User: The target is a bacterial PAP2 family phosphatase: MLNSPELLQKLRPFSIENLEDIGDILQYALPWAALLALALQGDVRAAQNWTYAGLSTTALTHLLKLIFNFTPLGRRPNGSSYSFPSGHTSSAFMGAAFVHFQFGFPWAIAPYLLAGLTGYSRIWAKEHWVRDVIAGAALGIGMVYLFLATR

The starting binder is a nanobody: EVQLVESGGGLVQPGGSLRLSCAASGFLFFIMFMSWVRQAPGKGLEWIGRIESLGDTYYNPSLESLVTISRDNSKNTLYLQMNSLRAEDTATYYCARTKGIIPPDPLRAISYWGQGTTVTVSS

A model of the two together, with the target as the first chain:
Amino acid sequence: MLNSPELLQKLRPFSIENLEDIGDILQYALPWAALLALALQGDVRAAQNWTYAGLSTTALTHLLKLIFNFTPLGRRPNGSSYSFPSGHTSSAFMGAAFVHFQFGFPWAIAPYLLAGLTGYSRIWAKEHWVRDVIAGAALGIGMVYLFLATR
Amino acid sequence: EVQLVESGGGLVQPGGSLRLSCAASGFLFFIMFMSWVRQAPGKGLEWIGRIESLGDTYYNPSLESLVTISRDNSKNTLYLQMNSLRAEDTATYYCARTKGIIPPDPLRAISYWGQGTTVTVSS
Repeated sequence: MLNSPELLQKLRPFSIENLEDIGDILQYALPWAALLALALQGDVRAAQNWTYAGLSTTALTHLLKLIFNFTPLGRRPNGSSYSFPSGHTSSAFMGAAFVHFQFGFPWAIAPYLLAGLTGYSRIWAKEHWVRDVIAGAALGIGMVYLFLATR
Repeated sequence: EVQLVESGGGLVQPGGSLRLSCAASGFLFFIMFMSWVRQAPGKGLEWIGRIESLGDTYYNPSLESLVTISRDNSKNTLYLQMNSLRAEDTATYYCARTKGIIPPDPLRAISYWGQGTTVTVSS
């Protein structure tokens, strides 16, 4: 019988303990799963567009956080700074929108639901307001549209 | 290497029927939208239609009564069935891989072009 708390702690598997951890994973899993799908297509131009959309989403998210931190929009529900817009949400929706615009809407249903869950996880964790999540979603979708619809 | 190879073109008499095939390789065919486009001699590109990954089809309204697009995902093959052919249907027919976002000009959604196969409708 194992009764050593040290041994039992060392045997404890990795776990996802709350909704915030799920959102932390999904903000990366969605855009990078989209890139893996592109690699399986051998589509260099789509991979370039993924890179441009990803870099643009990240850069614009951070720029807007800097600009709006001088306004009430920069105050999070937990009292912290740099609230508007949500970076988790913009990254997750960039990934979901990329699947949508590259492969078609049916393939994007699950990615959009997971991106919505990512946004909700931020509200649940008191890291963002609903407005930050909506703006982040629009930003991620908009950047993908800009590069896939025009290129 | 992505490849789209059309076949089945040739000479056909007016009123005849023809089925074009497009063999796809080098990518996951079943998740992509696919299109047919044609170009008559001395003319611009004319979008014929598309088939989406789940099988829904959309056609150029001026051609809808003449054509049927289908796909066989187990064979990585796209098909274009053409019926009641007329001399004005003489063209090079292209198979094309299509993005999932479709702008008002559907030709702008095309991400990869095939080599083309020539169809001649003549007595």

Where do they meet?

Expert: The site combines helix and loop residues of the target, around Leu40 to Asp43, Phe101 to Trp107, and Tyr145 to Arg151. The nanobody's CDR1 loop lies against target Gln41, Phe103 and Trp107, CDR2 meets Pro106 and Trp107, and CDR3 reaches Asp43, Phe101 and the C-terminal end. Numbering runs sequentially along each chain, with no antibody scheme. All structures and outcomes here are computed predictions, untested by experiment.

User: Is there any binding penalty from the nanobody mutation p.Leu54Met?

Expert: Leu54, in CDR2, rests against target Pro106. No penalty is predicted, and no bonus either. Methionine keeps that contact and also reaches target Trp107, but one greasy side chain seems to serve about as well as the other. The starting design remains the running best.

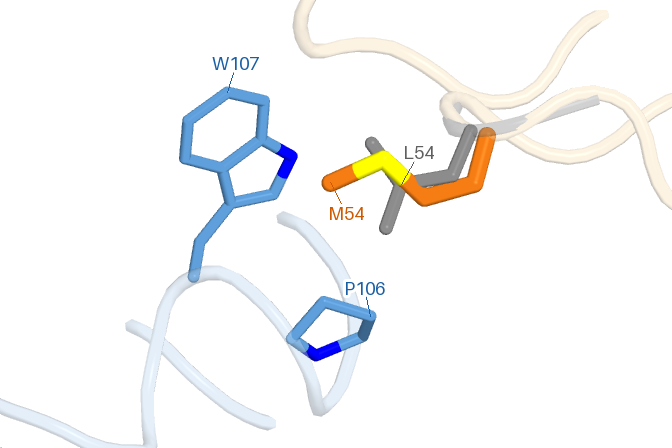
The p.Leu54Met site with target Pro106 and Trp107, showing the old side chain in gray, the new in orange and target residues in blue. Each close-up shows one of several predicted models, with close polar atoms joined by dashes; only those that persist from model to model count as bonds in the text.

User: Should p.Met32Asn go into the affinity-maturation round?

Expert: Met32, in CDR1, touches target Gln41 and Phe103. The mutation is predicted to boost binding, so yes, it joins the running best. Asparagine trades those contacts for a hydrogen bond to Gln41, although binder Leu28 loses its backbone bond to that residue. A polar partner probably suits the glutamine's amide better.

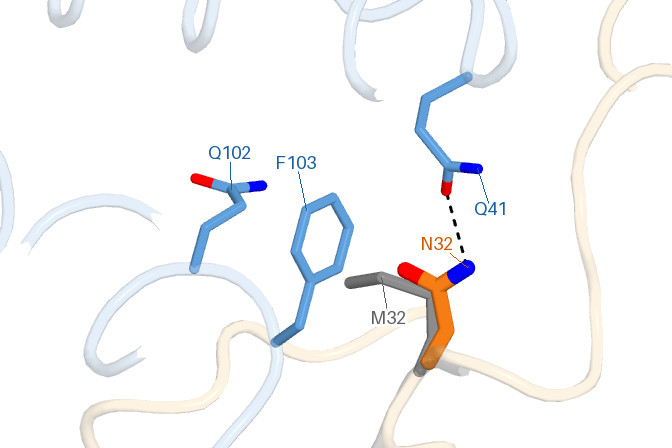
The p.Met32Asn site with target Gln41, Gln102 and Phe103.

User: And p.Arg97Asp: keep or toss, binding-wise?

Expert: Arg97, in CDR3, forms a salt bridge with target Asp43 and a hydrogen bond to the backbone of Gln41. Toss this one; predicted binding worsens sharply. The mutant has no reliable placement on the target, plausibly because a negative charge now faces Asp43 where a positive one did.

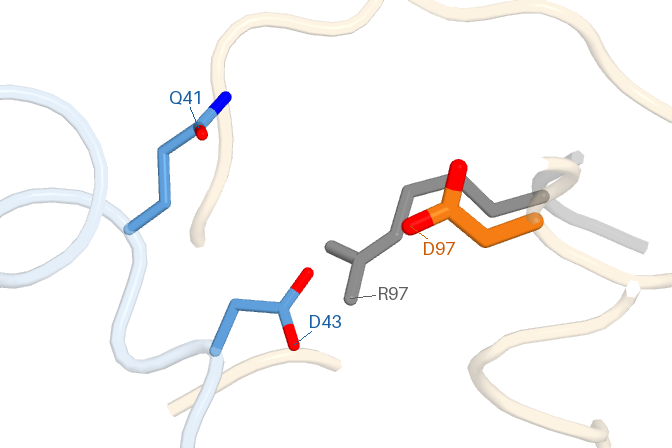
The p.Arg97Asp site with target Gln41 and Asp43.

User: Binder Asn32 now hydrogen-bonds to target Gln41. Does p.Asn32Ser carry a penalty?

Expert: None; it brings a predicted bonus and is carried forward. Serine keeps the bond, binder Leu28 regains its backbone bond to Gln41, and binder Phe33 meets target Phe103. Some contacts with target Trp107 and Tyr145 drop away, including a backbone bond from binder Ile31 to Trp107. The shorter side chain may let CDR1 settle better around Gln41.

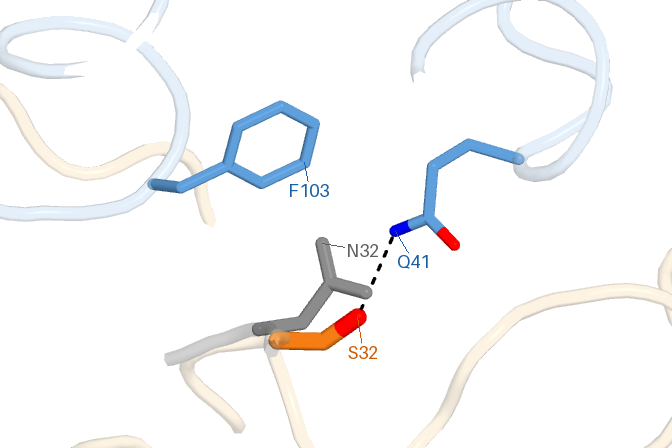
The p.Asn32Ser site with target Gln41 and Phe103.

User: Does p.Gly100Glu belong in affinity maturation?

Expert: Gly100, in CDR3, makes backbone-to-backbone hydrogen bonds with target Phe101 and Gln102. The mutation is predicted to undermine binding severely, so no. No dependable bound arrangement emerges, which suggests that such a close approach of backbones leaves no room for glutamate.

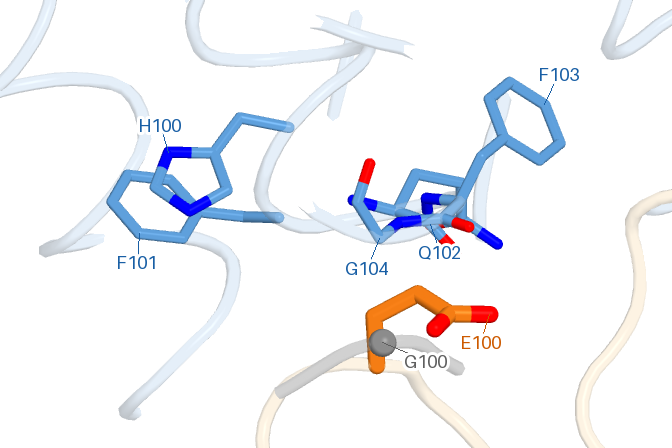
The p.Gly100Glu site with target His100 through Gly104.

User: Keep or toss p.Phe30Leu?

Expert: Phe30, in CDR1, leans on target Trp107. Toss the mutation; modelled binding worsens. Leucine finds no lasting contact with the target. It is still hydrophobic, but probably lacks the reach and flat face that suit the tryptophan ring.

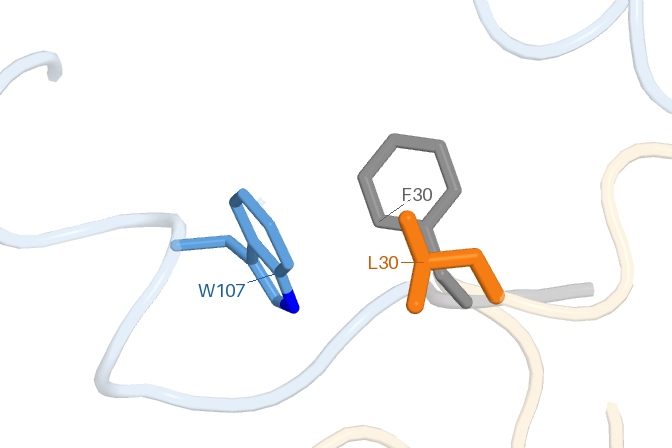
The p.Phe30Leu site with target Trp107.

User: Is there a penalty from p.Phe30Ser, at that same contact with Trp107?

Expert: Yes, a large predicted penalty. Serine also fails to hold on to the target, and binder Ile31 slips off target Gln41, though binder Ile101 regains target Tyr145. Giving up hydrophobic bulk as well as the ring may explain why serine fares worse than leucine. Phe30 stays.

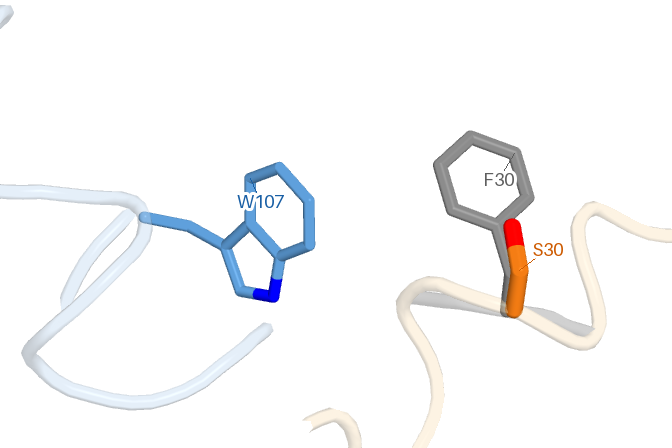
The p.Phe30Ser site with target Trp107.

User: Binder Arg97 still pairs with target Asp43 and the Gln41 backbone. Should p.Arg97Ser go forward for maturation?

Expert: No; it is expected to weaken binding greatly, and the nanobody cannot be placed with confidence. Serine is neutral, so charge repulsion alone cannot explain both mutants at this position. The likelier shared cause is the loss of arginine's salt bridge and hydrogen bond.

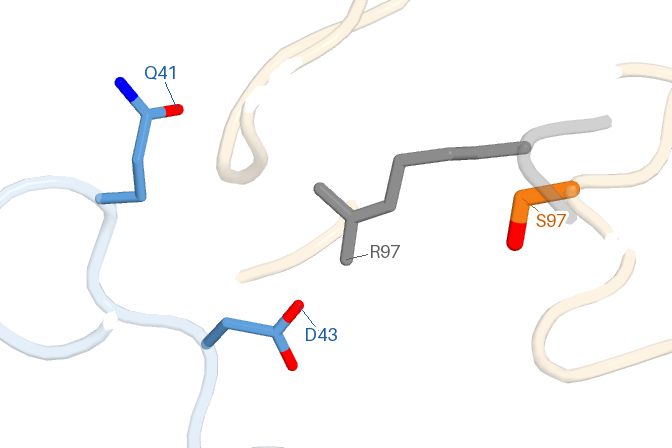
The p.Arg97Ser site with target Gln41 and Asp43.

User: Is p.Ile101Trp one to keep or toss?

Expert: Binder Ile101, in CDR3, currently touches target Phe101 and Ala149, and its backbone bonds to that of Phe101. Either would do, as predicted binding is about the same, so the running best retains isoleucine. Tryptophan preserves those contacts and adds target Tyr145. Binder Ser53 also settles against target Trp107, while binder Lys99 loses its bond to the backbone of target Arg151. The gains and the loss may cancel.

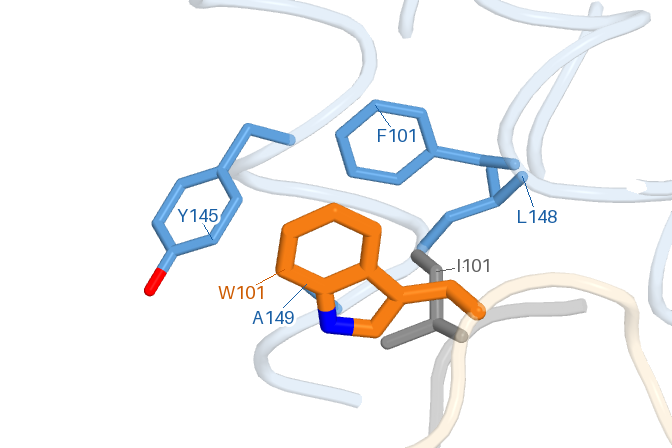
The p.Ile101Trp site with target Phe101, Tyr145, Leu148 and Ala149.

User: Any cost to binding from p.Ile31Tyr?

Expert: Ile31, in CDR1, nestles among target Gln41, Phe103 and Trp107. Yes, a penalty is predicted. Tyrosine keeps the two aromatic partners but loses Gln41, and binder Phe33 comes away from Phe103. Binder Leu28, Leu54 and Ile101 pick up contacts without making up the difference. The larger ring probably disturbs the fit of the loop.

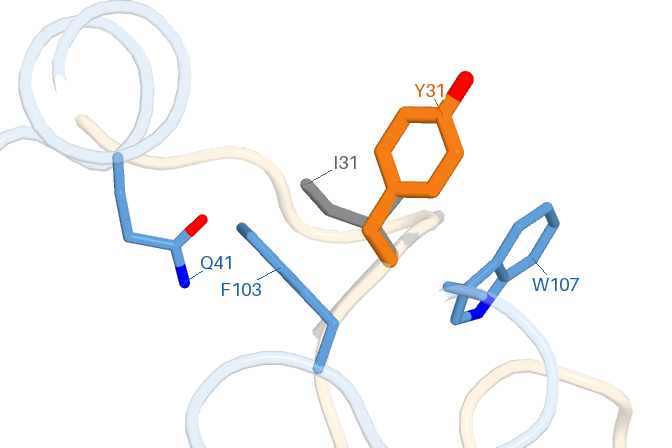
The p.Ile31Tyr site with target Gln41, Phe103 and Trp107.

User: Back to binder Ile101, against target Phe101 and Ala149. Should the maturation round include p.Ile101Leu?

Expert: Yes; it seems to boost binding in the predictions, and this mutant becomes the running best. Leucine keeps the backbone bond and both contacts while adding target Tyr145 and Leu148. Since the bigger tryptophan brings no gain, shape probably matters more than size in this hydrophobic patch, and leucine branches farther from the backbone than isoleucine does.

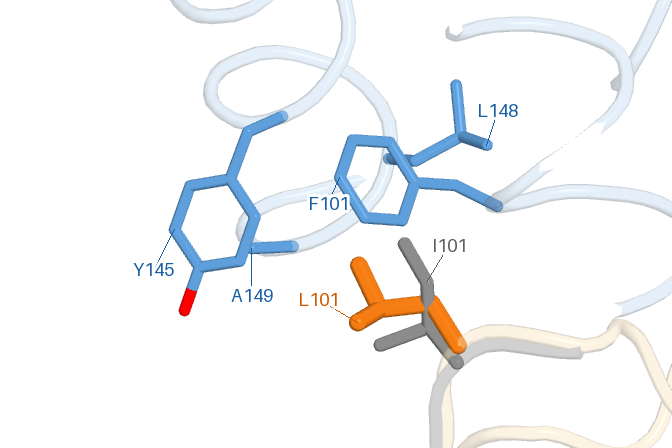
The p.Ile101Leu site with target Phe101, Tyr145, Leu148 and Ala149.

User: What about p.Arg108Trp, keep or toss?

Expert: Arg108, in CDR3, only grazes target Ala149. Toss the mutation; computed binding worsens. Tryptophan makes no consistent contact with the target, but with so little there to lose, the contacts do not explain the decline.

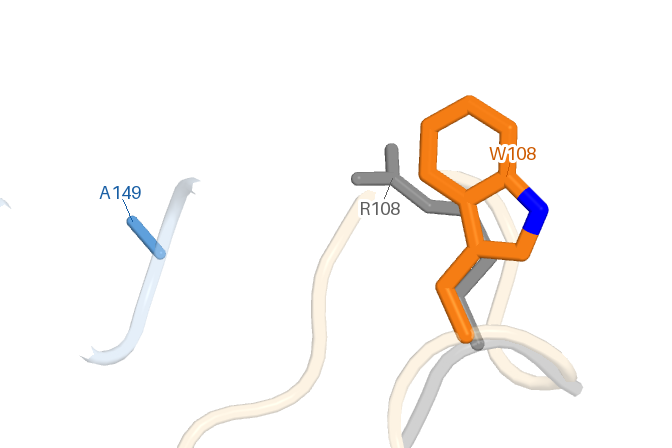
The p.Arg108Trp site with target Ala149.

User: Binder Ser32 has its hydrogen bond to target Gln41. Any penalty from p.Ser32Gly?

Expert: Yes, predicted binding is weaker. Glycine has no stable hold on the target, even though binder Ile31 recovers its backbone bond to target Trp107. Serine's advantage therefore seems to come from its hydroxyl as well as its small size.

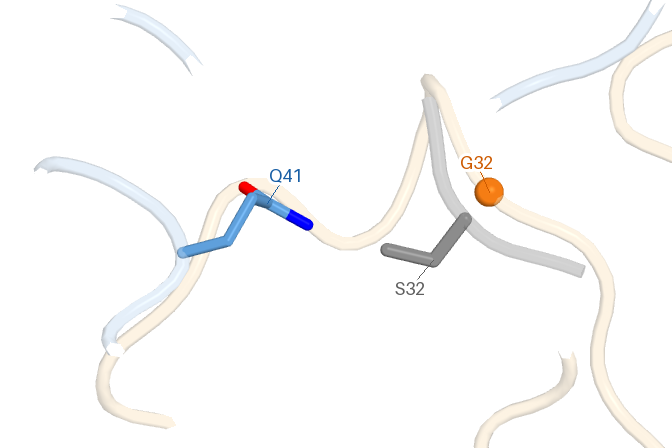
The p.Ser32Gly site with target Gln41.

User: Is p.Phe33His a candidate for affinity maturation?

Expert: Phe33, in CDR1, lies over target Phe103 and Gly104. The mutation is predicted to undermine binding badly, so no. Histidine replaces that packing with a hydrogen bond to the Phe103 backbone. The bond probably cannot repay the lost hydrophobic contact and the cost of taking a polar ring out of water.

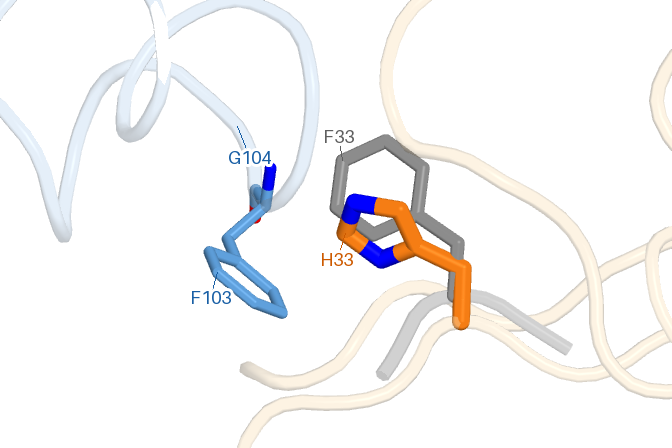
The p.Phe33His site with target Phe103 and Gly104.

User: Binder Gly100 bonds to the backbone of target Phe101 and Gln102. Keep or toss p.Gly100Asn?

Expert: Toss; expected binding is far worse, with no trustworthy picture of the complex. Neutral asparagine fails as charged glutamate does, which suggests that this position needs glycine's tiny size or its unusual backbone freedom.

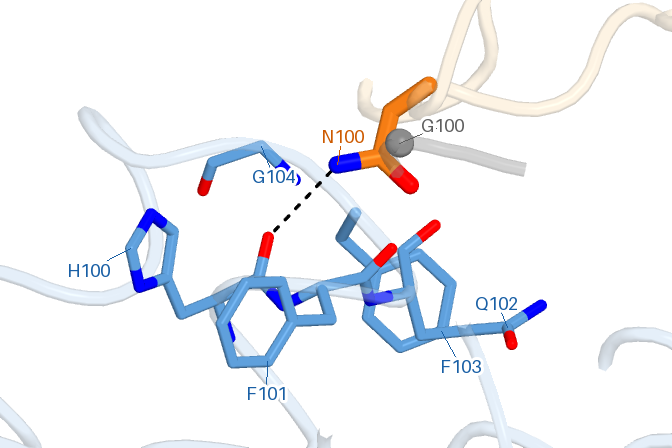
The p.Gly100Asn site with target His100 through Gly104.

User: Which design comes out best overall?

Expert: The one carrying p.Met32Ser, reached by way of asparagine, and p.Ile101Leu. It is predicted to bind far better than the start, and its interface is modelled with confidence. Its sequence is: EVQLVESGGGLVQPGGSLRLSCAASGFLFFISFMSWVRQAPGKGLEWIGRIESLGDTYYNPSLESLVTISRDNSKNTLYLQMNSLRAEDTATYYCARTKGLIPPDPLRAISYWGQGTTVTVSS

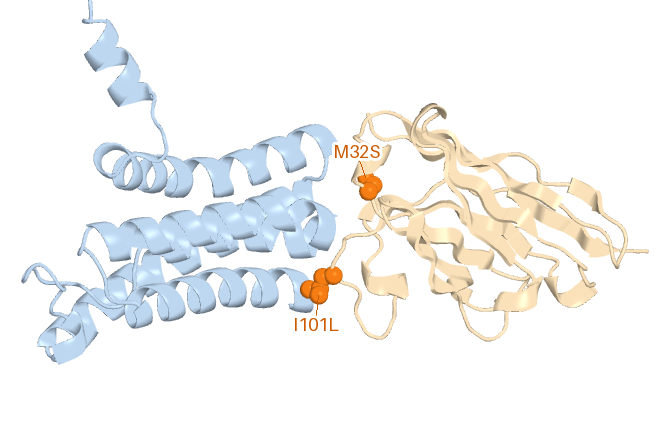
The whole final complex, with the target in pale blue, the binder in pale orange and side chains that differ from the start as orange spheres.

User: So what does this target want from a binder?

Expert: In the binder's CDR3, the predictions favor a long, positive arginine at 97 to pair with target Asp43, glycine at 100 so the backbones can bond, and leucine at 101 to fit among target Phe101, Tyr145, Leu148 and Ala149. In CDR1, they favor phenylalanine at 30 against target Trp107, a compact isoleucine at 31, a small hydrogen-bonding serine at 32 for target Gln41, and phenylalanine at 33 over target Phe103 and Gly104. Binder position 54 accepts either leucine or methionine.

They argue most strongly against removing the binder's Arg97, adding a side chain at 100, or putting polar residues at 30 or 33. Leucine at 30, tyrosine at 31, glycine at 32 and tryptophan at 108 are also disfavored. Extra contact alone, as with methionine at 54 or tryptophan at 101, does not ensure better predicted binding.